Interviewer: The target is a bacterial TIGR02450 family Trp-rich protein: MQSRHKHFSKKLFEINSNWTSIQNIEGWNHYRIASRRKTDAGKLELELMAVCDREIRIWIPRASLRDPEQWRPGWIDPKAQD

The starting binder is an antibody Fv: VH: QVQLQESGPGLVKPSETLSLTCTVSGFPVGEGMSHWVRQAPGKGLEWLGVILSATYTHYNTPFTSRLTISVDTSKNQFSLKLSSVTAADTAVYYCARSDFEDNYHWGQGTLVTVSS VL: EIVLTQSPDFQSVTPKEKVTITCRASQSVSNYLHWYQQKPDQSPKLLIKHASTLMSGIPSRFSGSGSGTDFTLTINSLEAEDAATYYCQQILKNPETFGQGTKLEIK

In silico complex, binder last:
């Protein structure tokens, strides 16, 4: 059901939601949304924080989380390919 | 209400493997960070390691060759195995769980004695 | 590894007095520092998370302050039931570490 995933997807972009990067980023794969901002160009970005080293912070476009080749919701094994 | 309970043998012989299980209720084990912490008699707290995503682990440096932490999501449990134990491994072992708000919930602890 | 050094190691205190316990980190941990109380034969009890957030059910005589490298736990009017060992914990990065503990006893 696409509308159900839409509501669940909205909650997935909230602060404290857990995510897994498929590629190792700055030494880690498991992240949590820590904050959000809007750029001067009006684009929405999310700050992701590595949960095992909270000094590691990256800013990504919110749209990047919708790309399953880059991110998966939750904390999963990034090497477990679908 | 999240609750954690350690279980396993209280006495282990030197050179054998210490094996403990933590049963979690009130929270899915795969959705948080699951920790093992120990405390030798009369001593402070020592973090052993963590498991998340059912298979991803990070162990404290002195334990990387001897420690295995694992998850059984069907039983909502996570476990510790510490191989090649000595008397220095005698301690109260705690399981603990942290959530996305950094709340920590602790088991009651179980004493494991390493003795002949 | 981030080393947490507590001060003092031990303190004998008269009831109703103010108690201050410090925790110094070997590098900044921002506000990712928790305080615990542990009584004999019990598990640690989380008192304060993120340096200053008092946990639900913890008496208001407990407070925490600081950020970065220097942190303080304060008990503003010591009660008999506050006799315990207190630990700070950093959760900024793995391996998580604890201070060596501060034991409080009642005079």

Where do they meet?

Designer: On target strand residues such as N16, H30, R32 and R57, and on loops carrying W28, V51 to E55, and W75 to D77. The light chain mainly covers C52 to E55, and the heavy chain most of the rest. Binder residues are always labelled heavy or light; the others are the target's. Numbering is sequential along each chain. The structures and binding effects are plausible, but all are computed rather than measured.

Interviewer: Each step is compared with the incumbent, the best design so far. Heavy L52, in CDR-H2, rests against target H30 and W75. What does heavy L52F do?

Designer: It is expected to hurt. The ring also reaches V51 and C52, but neighbouring contacts shift: hydrogen bonds to the W75 and I76 backbone appear, while heavy M33 leaves W75 and heavy T55 loses its bond to D77. The extra bulk may displace useful interactions.

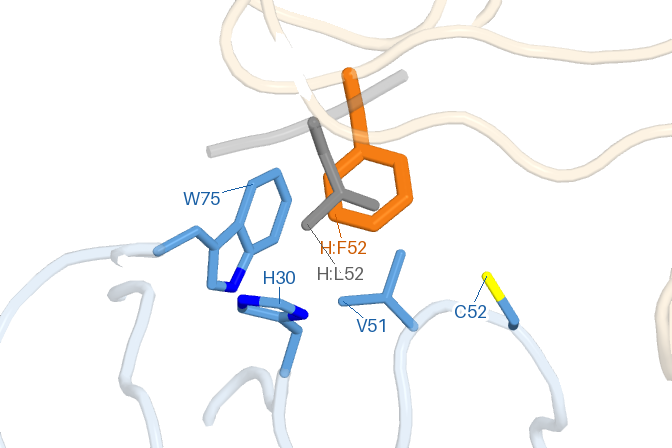
Heavy L52F near target H30, V51, C52 and W75, with the old side chain gray, the new one orange and target residues blue. Each close-up shows one of several predicted models, with close polar atoms joined by dashes; the text follows the consensus of the predictions, so the two can differ.

Interviewer: And heavy L52R, at that same contact with H30 and W75?

Designer: That mutation is expected to hurt badly. No reliable binding arrangement emerges, so there are no contacts to interpret. A long, charged side chain probably fits poorly against these rings.

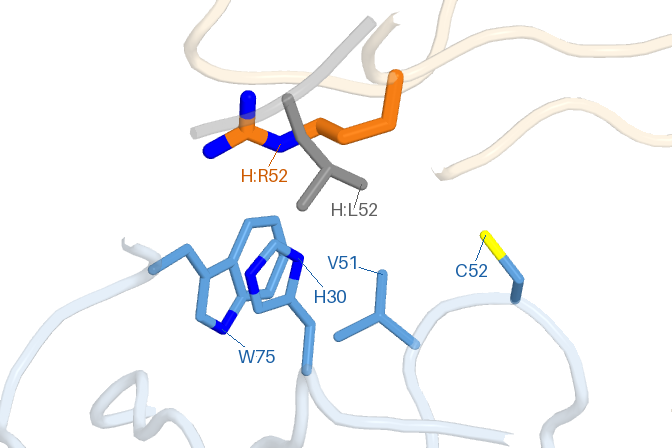
Heavy L52R with target H30, V51, C52 and W75.

Interviewer: In CDR-H3, heavy F100 lies against N16 and has a backbone hydrogen bond with R32. What about heavy F100L?

Designer: It looks neutral, so the incumbent stays. Leucine only grazes N16, N18 and R32, suggesting that the phenylalanine's contacts bring little net benefit.

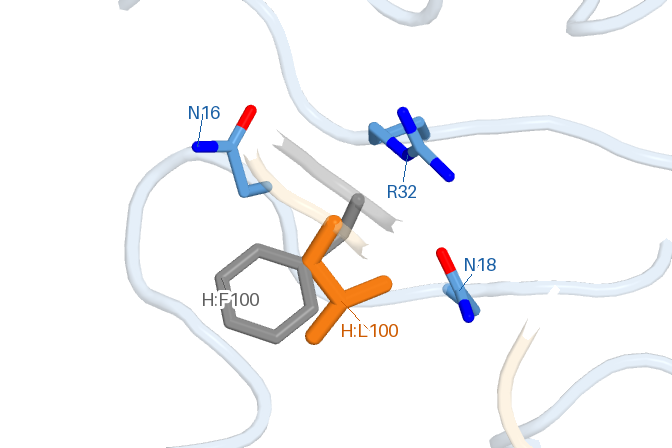
Heavy F100L with target N16, N18 and R32.

Interviewer: Heavy M33, in CDR-H1, touches W75. Light K93, in CDR-L3, forms salt bridges with D53 and E55. How do heavy M33A and light K93L fare together?

Designer: The pair is expected to hurt. Alanine hardly reaches W75, and leucine still touches D53 but cannot pair with either acid. Either loss could be responsible.

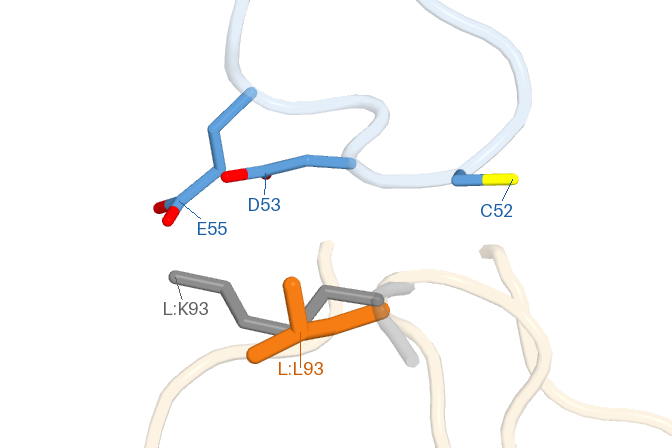
Light K93L with target C52, D53 and E55.

Interviewer: What if heavy F100A removes the ring beside N16 and R32?

Designer: This is expected to help, and it joins the incumbent. Alanine sits against both residues, although heavy D102 loses its salt bridge to R32. A small side chain may let the loop settle more comfortably, but the contacts alone don't explain the gain.

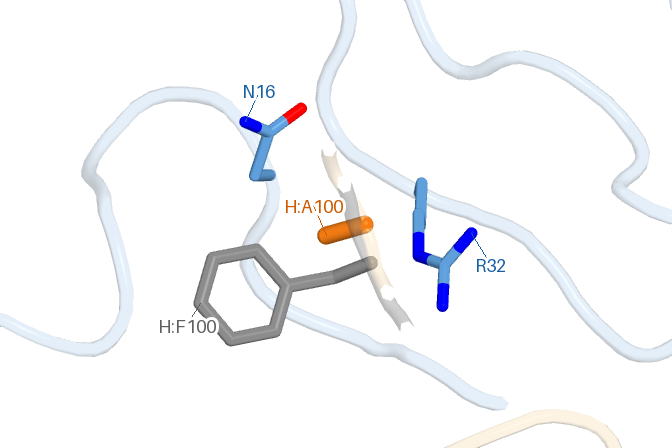
Heavy F100A with target N16 and R32.

Interviewer: Heavy G32 only brushes W75, while light K93 pairs with D53 and E55. What about heavy G32V with light K93H?

Designer: Together they are expected to hurt. Valine adds no real contact, and histidine touches D53 without either salt bridge. Histidine is mostly uncharged at neutral pH, so lost charge is a likely cause, though replacing glycine could also strain its loop.

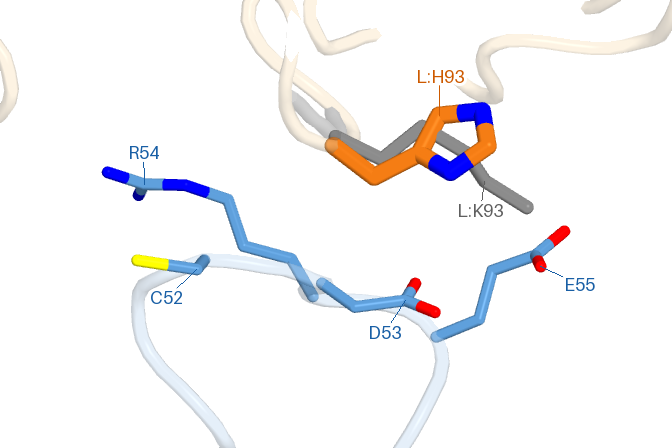
Light K93H with target C52, D53, R54 and E55.

Interviewer: Light I91 has a backbone hydrogen bond with R54. Does light I91L matter?

Designer: Little change is expected, and isoleucine stays. The bond persists, presumably because it doesn't depend on which of these similar side chains is present.

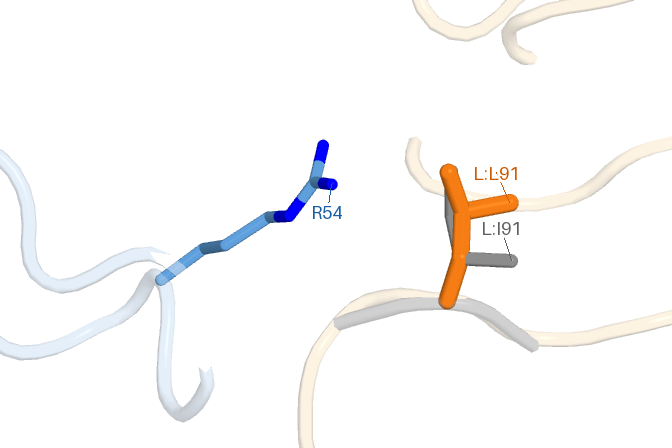
Light I91L with target R54.

Interviewer: Heavy Y56 touches H30, and light N94 lies against C52, bonded backbone to backbone. What comes of heavy Y56I with light N94I?

Designer: This step is expected to help, and both mutations are carried forward. Heavy I56 keeps H30 and adds I76 and D77. Light I94 keeps its hold on C52 and adds W28, while heavy S53 gains a hydrogen bond to the W75 backbone. The branched, nonpolar side chains seem to extend the packing, but neither can take the credit alone.

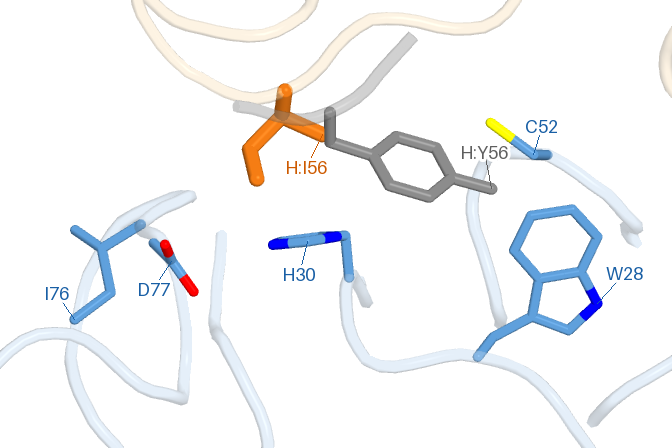
Heavy Y56I with target W28, H30, C52, I76 and D77.

Interviewer: Heavy M33 meets W75, and heavy A100 meets N16 and R32. Suppose we take heavy M33L and heavy A100L?

Designer: The predicted result is about even, so neither is kept. Both leucines preserve those contacts and heavy L33 adds V51, while light L92 loses its packing against R54. Gains and losses may cancel.

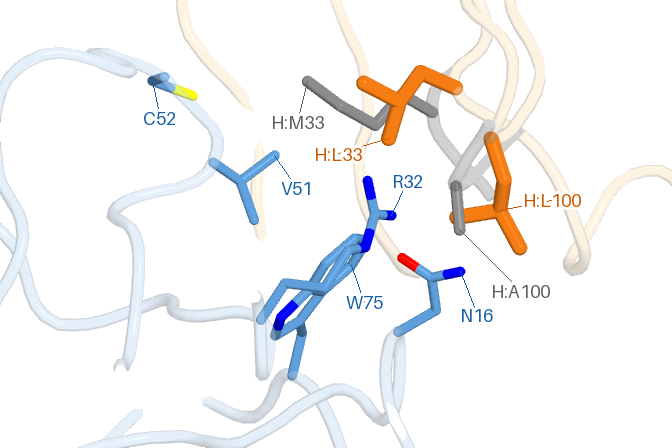
Heavy M33L and heavy A100L with target N16, R32, V51, C52 and W75.

Interviewer: From the same contacts with W75, N16 and R32, what about heavy M33Y and heavy A100T?

Designer: Those are expected to hurt. The contacts survive and tyrosine adds a hydrogen bond to R32, but heavy L52 comes away from H30. The ring may disturb its neighbours, although threonine could contribute too.

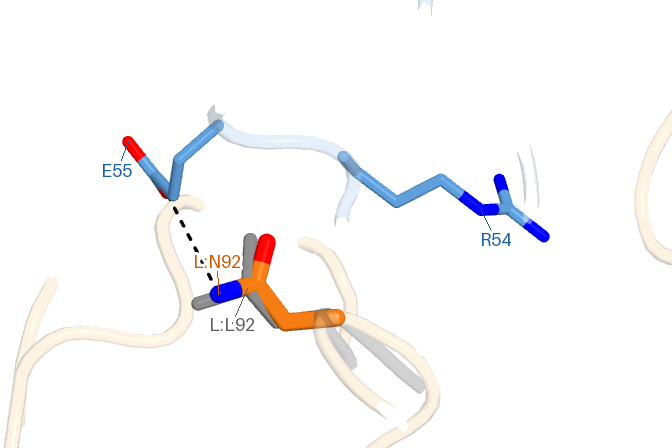
Light L92N with target R54 and E55.

Interviewer: Heavy H58 now rests on W28 and C52.

Designer: First, a correction to the order: the step pairing light M55L with light L92N comes before the heavy M33Y and heavy A100T step, against the same incumbent. Light M55 has no lasting target contact, while light L92 touches R54 and E55 and bonds to the R54 backbone. That pair is expected to make little difference and isn't kept. Light L55 stays off the target. Asparagine retains the backbone bond and hydrogen-bonds to E55, but light K93 loses its E55 salt bridge and light I91 its R54 bond, apparently an even trade. The heavy M33Y and heavy A100T pair that follows is set aside as well.

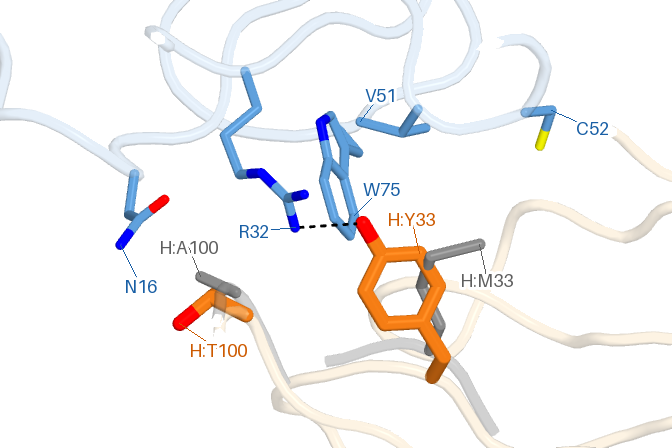
Heavy M33Y and heavy A100T with target N16, R32, V51, C52 and W75.

Interviewer: With heavy H58 on W28 and C52, and light K93 bridging to D53 and E55, what do heavy H58L and light K93G do?

Designer: They are expected to hurt. Leucine keeps the histidine's partners, but glycine only skims C52 and D53, and light I94 loses W28. The missing salt bridges and a looser loop are plausible causes, though this step doesn't isolate them.

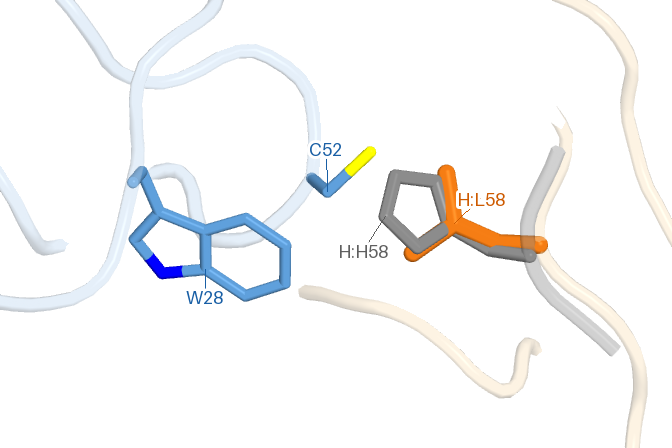
Heavy H58L with target W28 and C52.

Interviewer: Heavy L52 still sits against H30 and W75. How about heavy L52S?

Designer: Serine is expected to hurt. It touches both and even hydrogen-bonds to H30, yet heavy I56 loses I76 and D77, and heavy H58 loses C52. Taken with phenylalanine and arginine, this suggests that a medium-sized nonpolar residue seats the loop best.

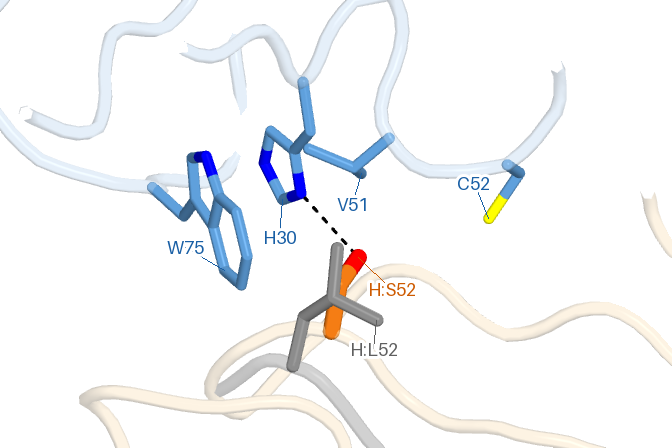
Heavy L52S with target H30, V51, C52 and W75.

Interviewer: Heavy A100 contacts N16 and R32, and heavy D102 forms a salt bridge with R54. What follows from heavy A100D and heavy D102E?

Designer: No appreciable change is predicted, and the incumbent stands. Aspartate keeps alanine's contacts without forming a salt bridge to R32. Glutamate lies along R54 and preserves the charge pair, so that interaction seems to tolerate a longer acid.

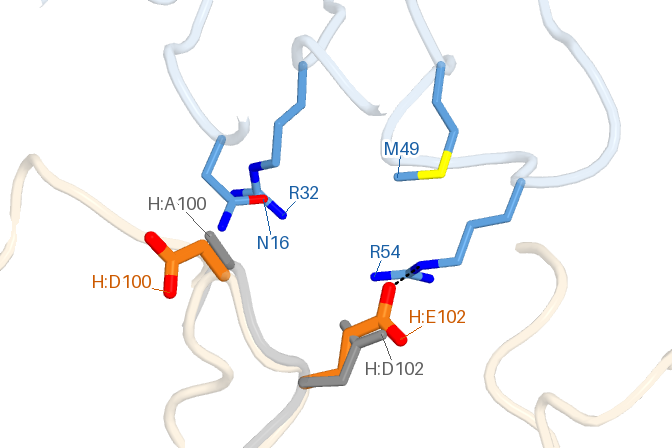
Heavy A100D and heavy D102E with target N16, R32, M49 and R54.

Interviewer: Heavy E31 just grazes N18, and light L92 lies against R54 and E55. What about heavy E31V with light L92N?

Designer: It comes out roughly neutral and is not kept. Valine finds no stable partner. Asparagine bonds to E55, but light I91 and heavy S53 lose their hydrogen bonds and heavy H58 leaves C52. The new bond may offset those losses.

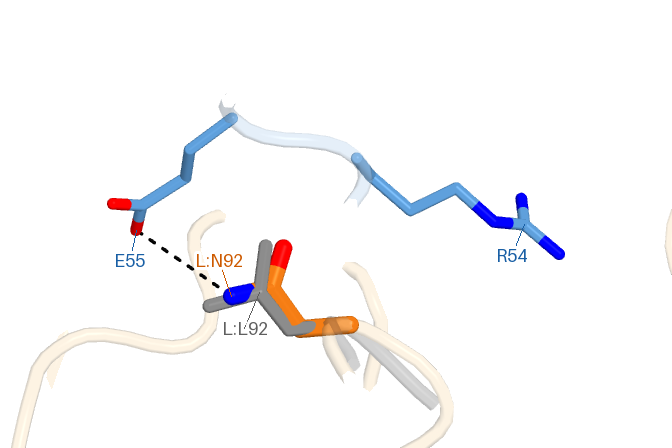
Light L92N with target R54 and E55.

Interviewer: Heavy M33 touches W75, and heavy S53 bonds to its backbone. How does the design respond to heavy M33W and heavy S53M?

Designer: This combination is expected to hurt a great deal. Both new residues touch W75, and tryptophan also reaches V51 and C52. However, serine's hydrogen bond is gone and heavy A100 loses R32. Two larger side chains probably crowd this patch.

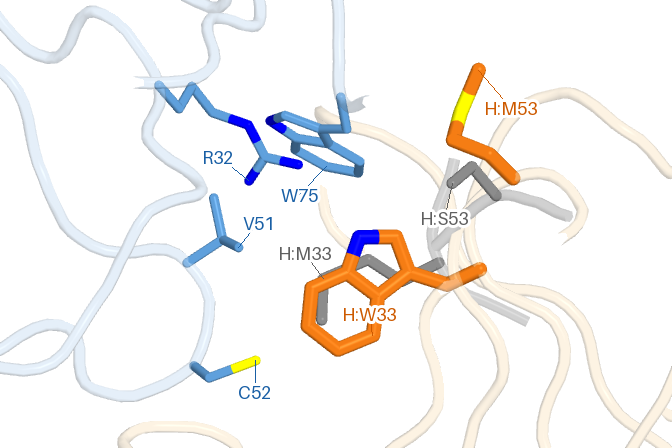
Heavy M33W and heavy S53M with target R32, V51, C52 and W75.

Interviewer: And light L92N alone, replacing the leucine against R54 and E55?

Designer: It is expected neither to help nor to hurt, so leucine remains. Asparagine again bonds to E55, while light K93 loses that salt bridge and light I91 its R54 bond. It appears to exchange polar contacts without a net gain.

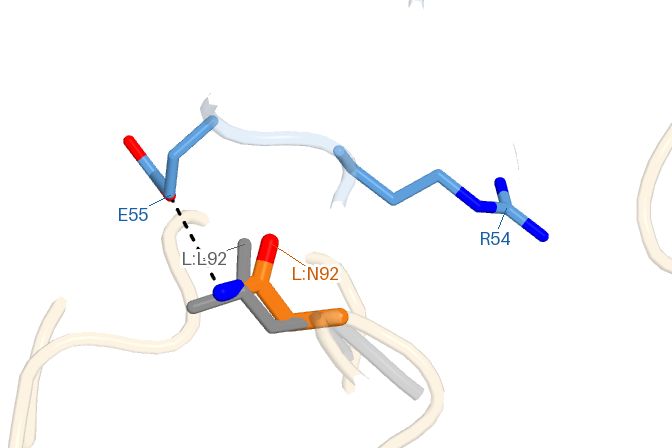
Light L92N with target R54 and E55.

Interviewer: Heavy M33 rests on W75, and light I94 on W28 and C52. What about heavy M33A with light I94T?

Designer: Expect that to hurt. Alanine has no lasting target contact, threonine holds C52 but loses W28, and heavy L52 leaves H30. Reduced packing around both target tryptophans is a likely reason.

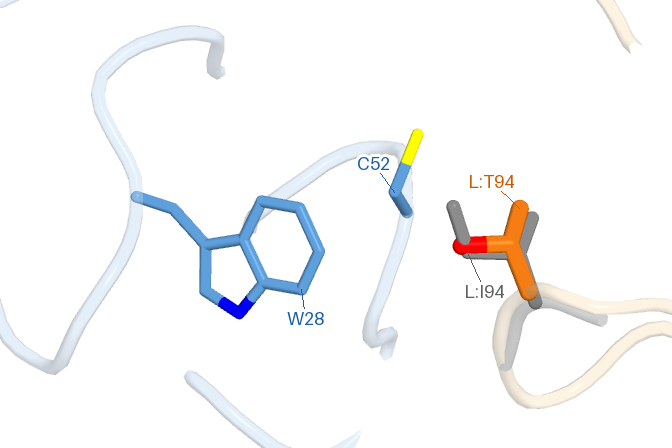
Light I94T with target W28 and C52.

Interviewer: Which design is best overall?

Designer: The one carrying heavy F100A, heavy Y56I and light N94I. It is predicted to be far better than the start, with a confidently modelled interface. Its sequence is: VH: QVQLQESGPGLVKPSETLSLTCTVSGFPVGEGMSHWVRQAPGKGLEWLGVILSATITHYNTPFTSRLTISVDTSKNQFSLKLSSVTAADTAVYYCARSDAEDNYHWGQGTLVTVSS VL: EIVLTQSPDFQSVTPKEKVTITCRASQSVSNYLHWYQQKPDQSPKLLIKHASTLMSGIPSRFSGSGSGTDFTLTINSLEAEDAATYYCQQILKIPETFGQGTKLEIK

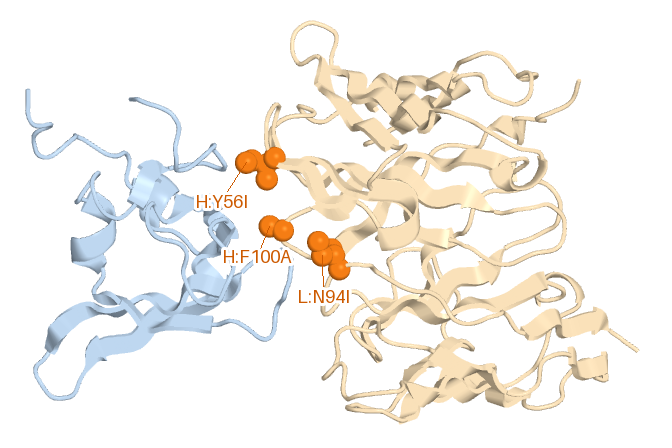
The final complex, with the target pale blue, the binder pale orange and side chains that differ from the start as orange spheres.

Interviewer: What does this target want from a binder?

Designer: The predictions favor moderately sized nonpolar side chains around target W28, H30 and W75: heavy M33, heavy L52, and the pair of heavy I56 and light I94. Heavy H58 adds packing on W28 and C52, and heavy S53 bonds to the W75 backbone. At heavy 100, alanine is preferred to phenylalanine, though leucine and aspartate are tolerated in combinations.

Along target C52 to E55, they favor backbone hydrogen bonds from CDR-L3 and complementary charges, with light K93 facing D53 and E55 and an acid at heavy 102 facing R54. They argue against aromatic, charged or small polar replacements at heavy 52. Variants that lose light K93, or put alanine or an aromatic ring at heavy 33, also fare worse, although each carries a second mutation. An added contact seems worthwhile only when it outweighs what it disturbs nearby.